Side-chain changes in a minibinder against bacterial ThiS

Target, the thiamine biosynthesis protein ThiS: MRLIVNGEPCERDARDVAALFAIEAEARALPTEGIAIALNGRVVRKPSWPETLLSEGDRIEIVRAMQGG

Starting binder, 76 residues: SAEERSYRRFARMLIRHVSQAKDVKKALKEVAETVEYFDKALLKRQLERLRKENPGMSKKEKEAVAALVKLLEKLM

Predicted structure:
Amino acid sequence: MRLIVNGEPCERDARDVAALFAIEAEARALPTEGIAIALNGRVVRKPSWPETLLSEGDRIEIVRAMQGG
Amino acid sequence: SAEERSYRRFARMLIRHVSQAKDVKKALKEVAETVEYFDKALLKRQLERLRKENPGMSKKEKEAVAALVKLLEKLM
């Protein structure tokens, strides 16, 4: 699925926000807490991540409270 | 810095979330849950900078910034 993550075009095998976060967290060593996600400009609460489906061309912003340097 | 850029993106996210919400109180409650582990002082500064840098903000966006700053001050 073709997505725009933090402004960067990418292709990810993820059907929902939780699946996308799992891929990004593994690749970027993201923490399980202190994460905010928005889909197309709308904040998605963490309990809603597994039920929030993604579509081709969706814009996802993933923000962490702490920067890894 | 990378942290400031990240927080500026988050501040923009929050402005859009609140300014476009049908139920502003619910939107602010969602923000309060989302910012639990974030540096609220840094986030507040980014909101204030965005307000200054965009004097042409819509009325709803200006109201969203004001509500977000007040929320963050309460949580600090």
């Amino acid at each position: 699925m073709r997505l725009i993550v933090n402004g960067e075009p990418c292709e990810r095998d993820a059907r929902d926000v939780a699946a996308l976060f799992a891929i990004e967290a593994e690749a970027r060593a993201l923490p399980t807490e202190g994460i905010a996600i928005a889909l197309n400009g709308r904040v998605v609460r963490k309990p809603s991540w597994p039920e929030t489906l993604l579509s081709e061309g969706d814009r996802i912003e993933i923000v962490r409270a702490m920067q890894g340097g | 810095s990378a942290e400031e850029r990240s927080y500026r993106r988050f501040a923009r996210m929050l402005i859009r979330h609140v300014s476009q919400a049908k139920d502003v109180k619910k939107a602010l409650k969602e923000v309060a849950e989302t910012v639990e582990y974030f540096d609220k002082a840094l986030l507040k500064r980014q909101l204030e900078r965005l307000r200054k840098e965009n004097p042409g903000m819509s009325k709803k966006e200006k109201e969203a910034v004001a509500a977000l700053v007040k929320l963050l001050e309460k949580l600090m």

The site centered on the target strands I35–A38 and E61–R64, flanked by loop residues including G41–V43, R45 and A65–Q67. The binder faced it with its first two helices and the loop after the second. All structures and binding effects described here were predicted by computation, and none was measured in a laboratory.

Each design was made from, and compared with, the working design, meaning the best one up to that point. All changes were in the binder.

1. E30→Y replaced a helix 2 glutamate that lay against target R45. Predicted binding was about the same, and the change was not kept. Tyrosine also rested on R45, suggesting that a negative charge here mattered little.

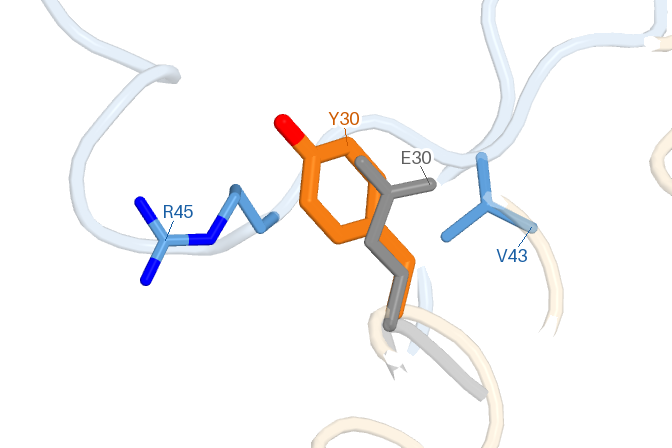
E30→Y near target V43 and R45, with the old side chain gray, the new one orange and target residues blue. The close-ups each come from a single predicted structure, whose polar contacts are dashed; the discussion ignores those that don't recur across predictions.

2. F38→L altered a loop residue whose ring nestled among target G34, I35, A36, V63, R64 and A65. This design was predicted to bind worse, so F38 stayed. The complex could not be modelled reliably, but leucine plausibly lacked the broad, flat surface needed to span both strands.

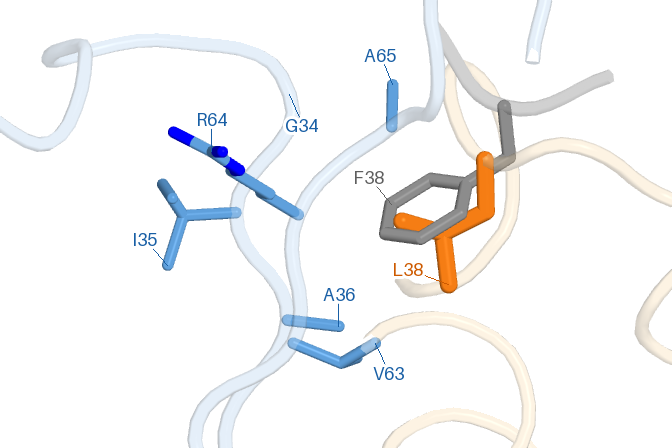
F38→L beside target G34–A36 and V63–A65.

3. S6→E lengthened a helix 1 residue that only grazed target V63 and R64. The predicted effect was strongly positive, and this became the working design. Glutamate lay against both residues and hydrogen-bonded to the R64 backbone, so its extra reach probably helped. Elsewhere, binder M13 gained contact with target I37, binder E3 moved from target Q67 to M66, and binder Y7 lost its hydrogen bond to target A65.

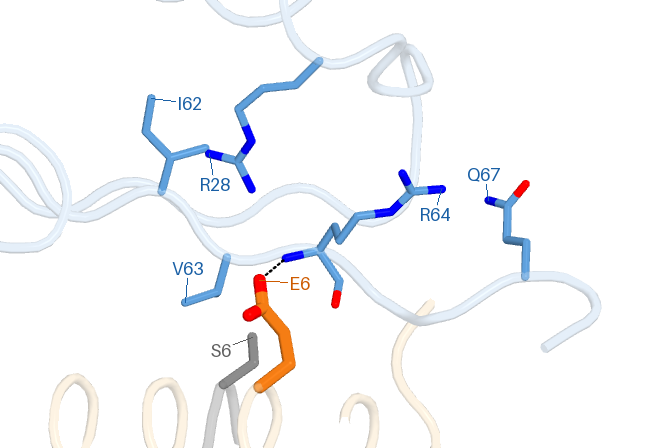
S6→E with target I62, V63 and R64.

4. E3→F/R9→H changed two helix 1 residues: E3 touched target M66, while R9 hydrogen-bonded to target N6 and leaned on V63. The pair was predicted to bind far worse and was dropped. F3 contacted target M66 and Q67, H9 hydrogen-bonded to target E61 instead of N6, and binder M13 lost target I37 and V43. Losing arginine's reach may have been costly, though neither change was tested alone.

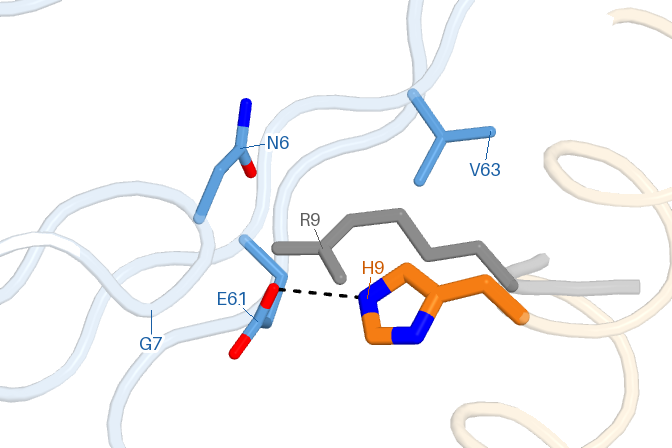
R9→H with target N6, E61 and V63.

5. R9→N/R16→H replaced the same arginine, along with another in helix 1 that just brushed target G41 and E61. The predicted effect was strongly negative, and both arginines stayed. H16 touched target G41, but N9 found no lasting partner. Binder E6 also stopped resting against target R64, and M13 lost target I37. Both designs that shortened residue 9 thus disturbed its neighbors, which implicated it without proving the case.

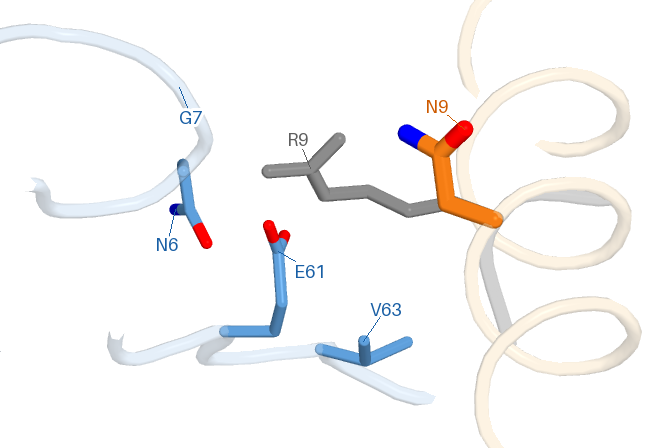
R9→N with target N6, E61 and V63.

6. Y37→D swapped out a loop tyrosine that rested against target E33. This design was predicted to bind better and became the working design. Aspartate made only glancing contact with target E33, G34 and A65. Those contacts did not explain the gain, especially with one acid now near another.

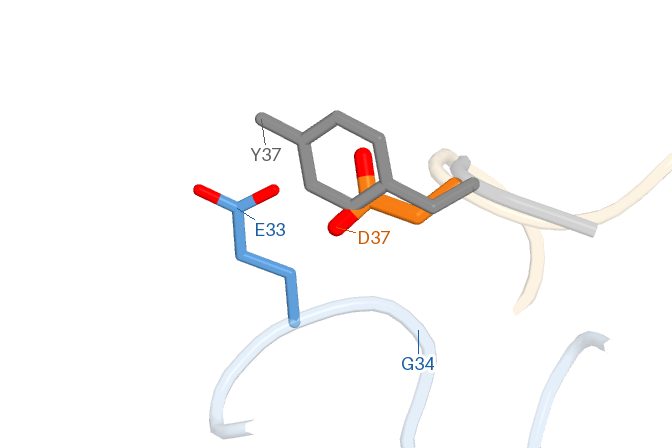
Y37→D next to target E33 and G34.

7. E3→R reversed the charge of the helix 1 residue touching target M66. The predicted effect was neutral, leaving the working design as it was. Arginine kept that contact and hydrogen-bonded to the M66 backbone, and binder Y7 regained its bond to target A65. A salt bridge between binder R16 and target E61 disappeared, perhaps offsetting these additions.

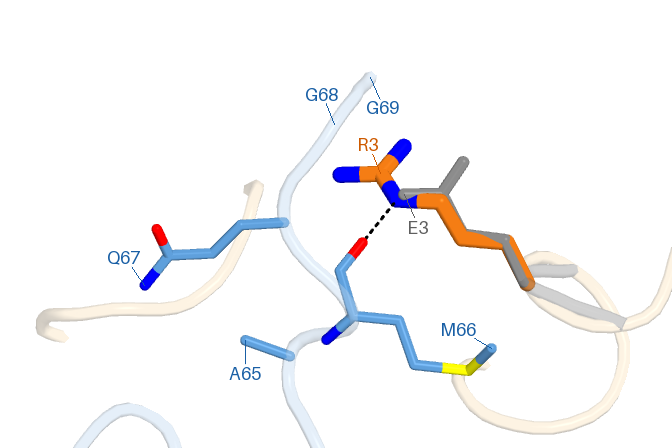
E3→R alongside target A65–G69.

8. E3→R/F10→G combined that reversal beside target M66 with removal of a helix 1 ring that covered target A36 and V63. The predicted effect was positive, and both changes entered the working design. R3 and Y7 made the same backbone bonds as in design 7, while G10 scarcely reached V63. Binder E6 gained a salt bridge to target R64, and R9 traded hydrogen bonds with target N6 and I62 for a salt bridge to E61. Since R3 alone was neutral, F10→G appeared to make the difference, at least with R3 present. Glycine usually destabilizes helices, but removing the ring may have let this one settle better against the target.

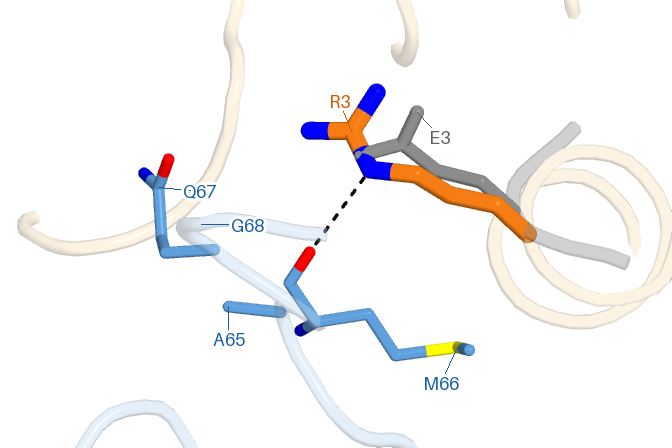
E3→R alongside target A65–G68.

9. F38→I put a branched aliphatic side chain in place of the ring spanning target G34–A36 and V63–A65. Predicted binding was far worse, and the change was discarded. No dependable binding arrangement emerged. Isoleucine is also hydrophobic, so shape probably mattered here as well as greasiness.

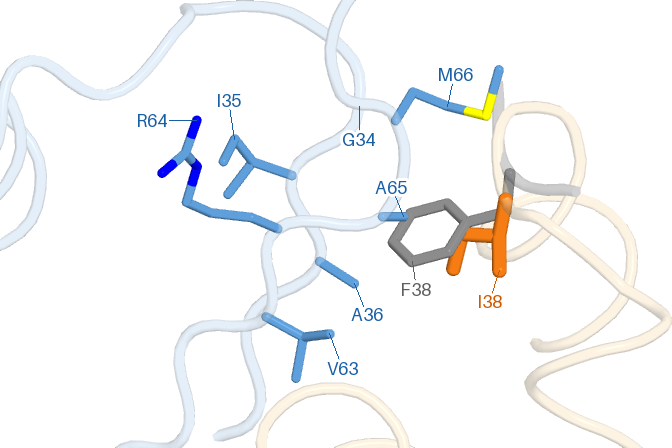
F38→I among target G34–A36 and V63–M66.

10. E6→N/Y7→F changed adjacent helix 1 residues. E6 touched target V63 and M66 and held R64 by both a salt bridge and a backbone hydrogen bond, while Y7 hydrogen-bonded to the target A65 backbone. The design was predicted to bind worse and was set aside. Binder N6 kept the backbone bond but lost the salt bridge and the V63 and M66 contacts, and F7 touched A65 without a hydrogen bond. Binder R3 also slipped from target M66 to Q67, and E30 left target R45. The missing charge, the missing hydroxyl or both could have been responsible.

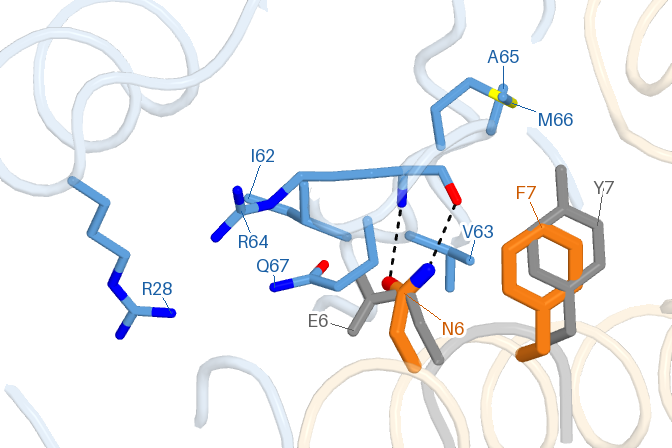
E6→N/Y7→F with target I62–Q67.

11. Y7→I/H17→L replaced two helix 1 residues that hydrogen-bonded to the target backbone, Y7 at A65 and H17 at V43. H17 also lay against target R42. The predicted effect was strongly negative, so neither change was kept. The binder could not be placed with confidence. Neither new side chain can form hydrogen bonds, which may have loosened both ends of the helix, though their separate effects were unknown.

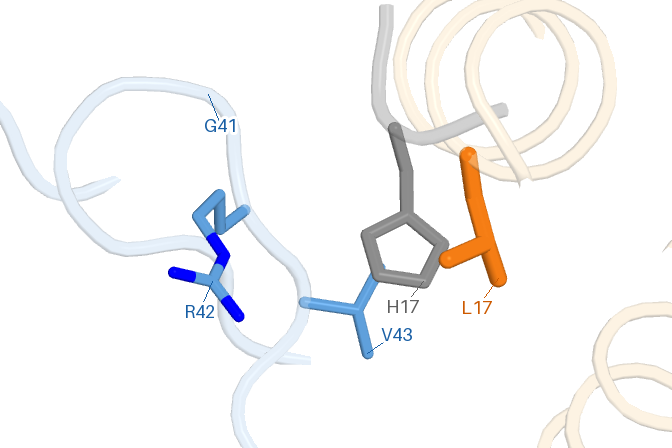
H17→L near target G41, R42 and V43.

12. F38→L was tried again, now in a working design carrying R3, E6, G10 and D37, where the ring still met target G34–A36 and V63–A65. It was predicted to bind far worse, and F38 was retained. With the binding geometry again uncertain, no new contacts could be assigned. The intervening changes had apparently not made the ring dispensable.

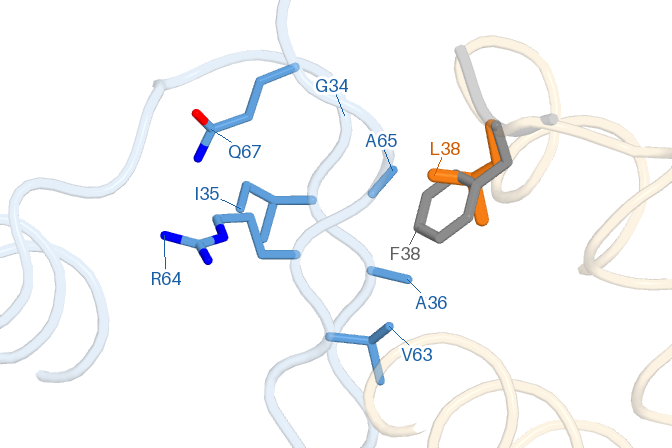
F38→L with target G34–A36, V63–A65 and Q67.

13. A2→E added an acid near the start of helix 1, where alanine only skimmed target M66. Predicted binding hardly moved, and A2 stayed. Glutamate contacted M66 and formed a salt bridge with target R64, but binder R9 lost its bridge to target E61. One ion pair may simply have replaced another.

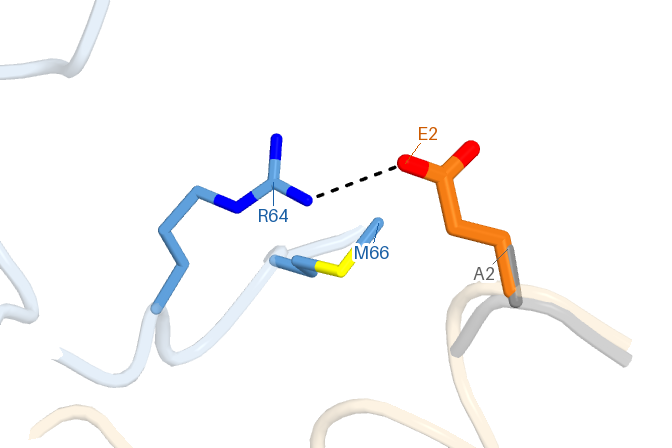
A2→E beside target R64 and M66.

14. F38→V shrank the side chain lying across target G34–A36 and V63–A65. The predicted effect was strongly negative, and the change was rejected. No reliable complex was obtained. Like leucine and isoleucine, valine probably could not cover the surface that the ring did.

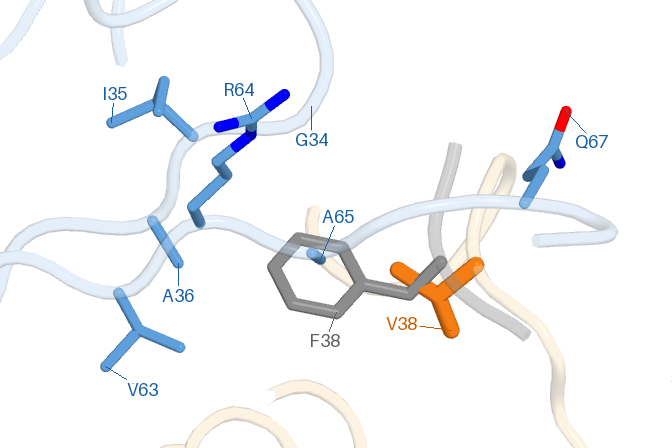
F38→V with target G34–A36 and V63–A65.

15. H17→W/F38→T enlarged the residue against target R42 and V43 and put a small polar one at the patch formed by target G34–A36 and V63–A65. This design was predicted to bind far worse and was not carried forward. Its position on the target was uncertain. Given the other results at position 38, losing the ring could have been enough, so little could be concluded about tryptophan.

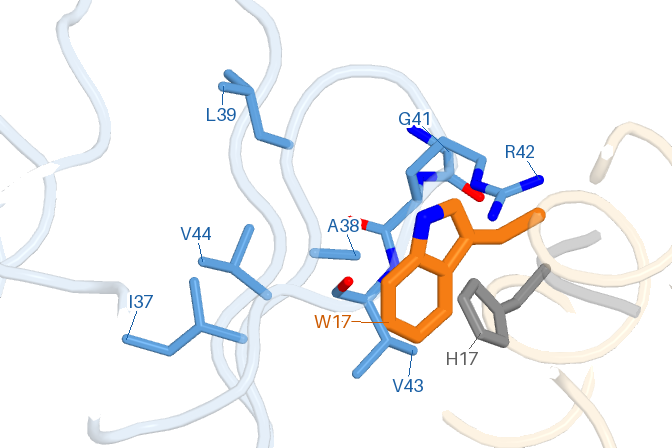
H17→W, laid onto the earlier design's pose, near target I37–L39 and G41–V44.

16. E33→D shortened a helix 2 acid of the binder that lay along target R45 and formed a salt bridge with it. The predicted effect was negligible, and glutamate stayed. Aspartate kept the salt bridge with less side-chain contact, suggesting that either length could serve.

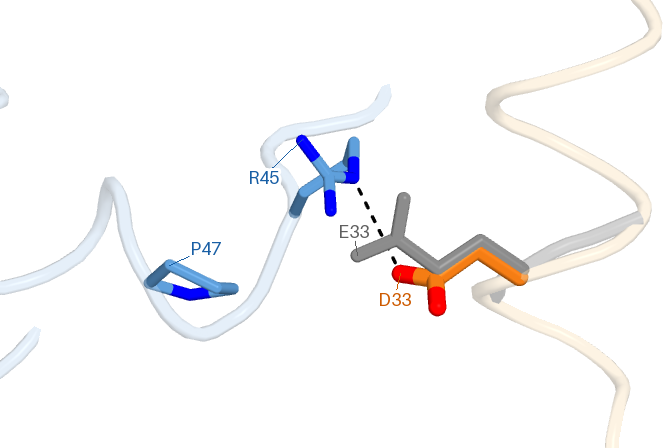
Binder E33→D near target R45 and P47.

The best overall was design 8, which carried E3→R/S6→E/F10→G/Y37→D and was predicted to bind far better than the start, in a confidently modelled complex.

Final sequence: SAREREYRRGARMLIRHVSQAKDVKKALKEVAETVEDFDKALLKRQLERLRKENPGMSKKEKEAVAALVKLLEKLM

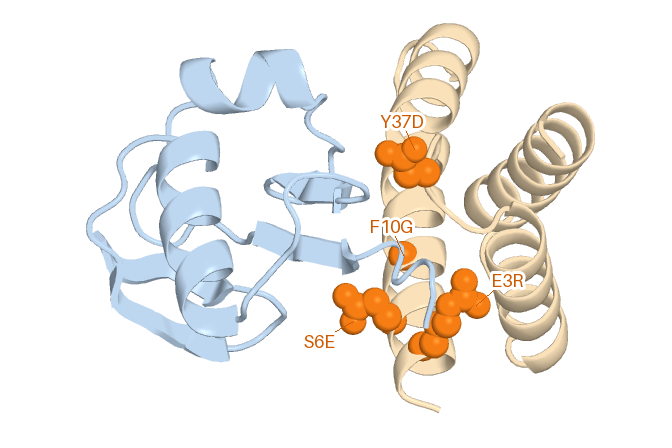
The final complex, with the target pale blue, the binder pale orange and side chains that differ from the start as orange spheres.

For this target, the predictions favored phenylalanine at binder position 38, bridging both strands, with M13 and T34 covering the hydrophobic surface around target A36 and V43, although those two were never varied. Along helix 1, they favored glutamate at 6 to engage target R64. They also supported a long, basic arginine at 9 near target E61, and Y7 and H17 for hydrogen bonds to the target backbone, though that evidence came from paired changes.

Larger was not always better: glycine at 10, alongside R3, and aspartate at 37 were preferred to aromatic rings. Single changes at binder positions 2, 3, 30 and 33 made little predicted difference, even when they added a contact. The predictions argued most clearly against smaller, nonaromatic residues at 38, and more tentatively against shortening residue 9 or stripping the charge at 6 and the hydrogen-bonding groups at 7 and 17.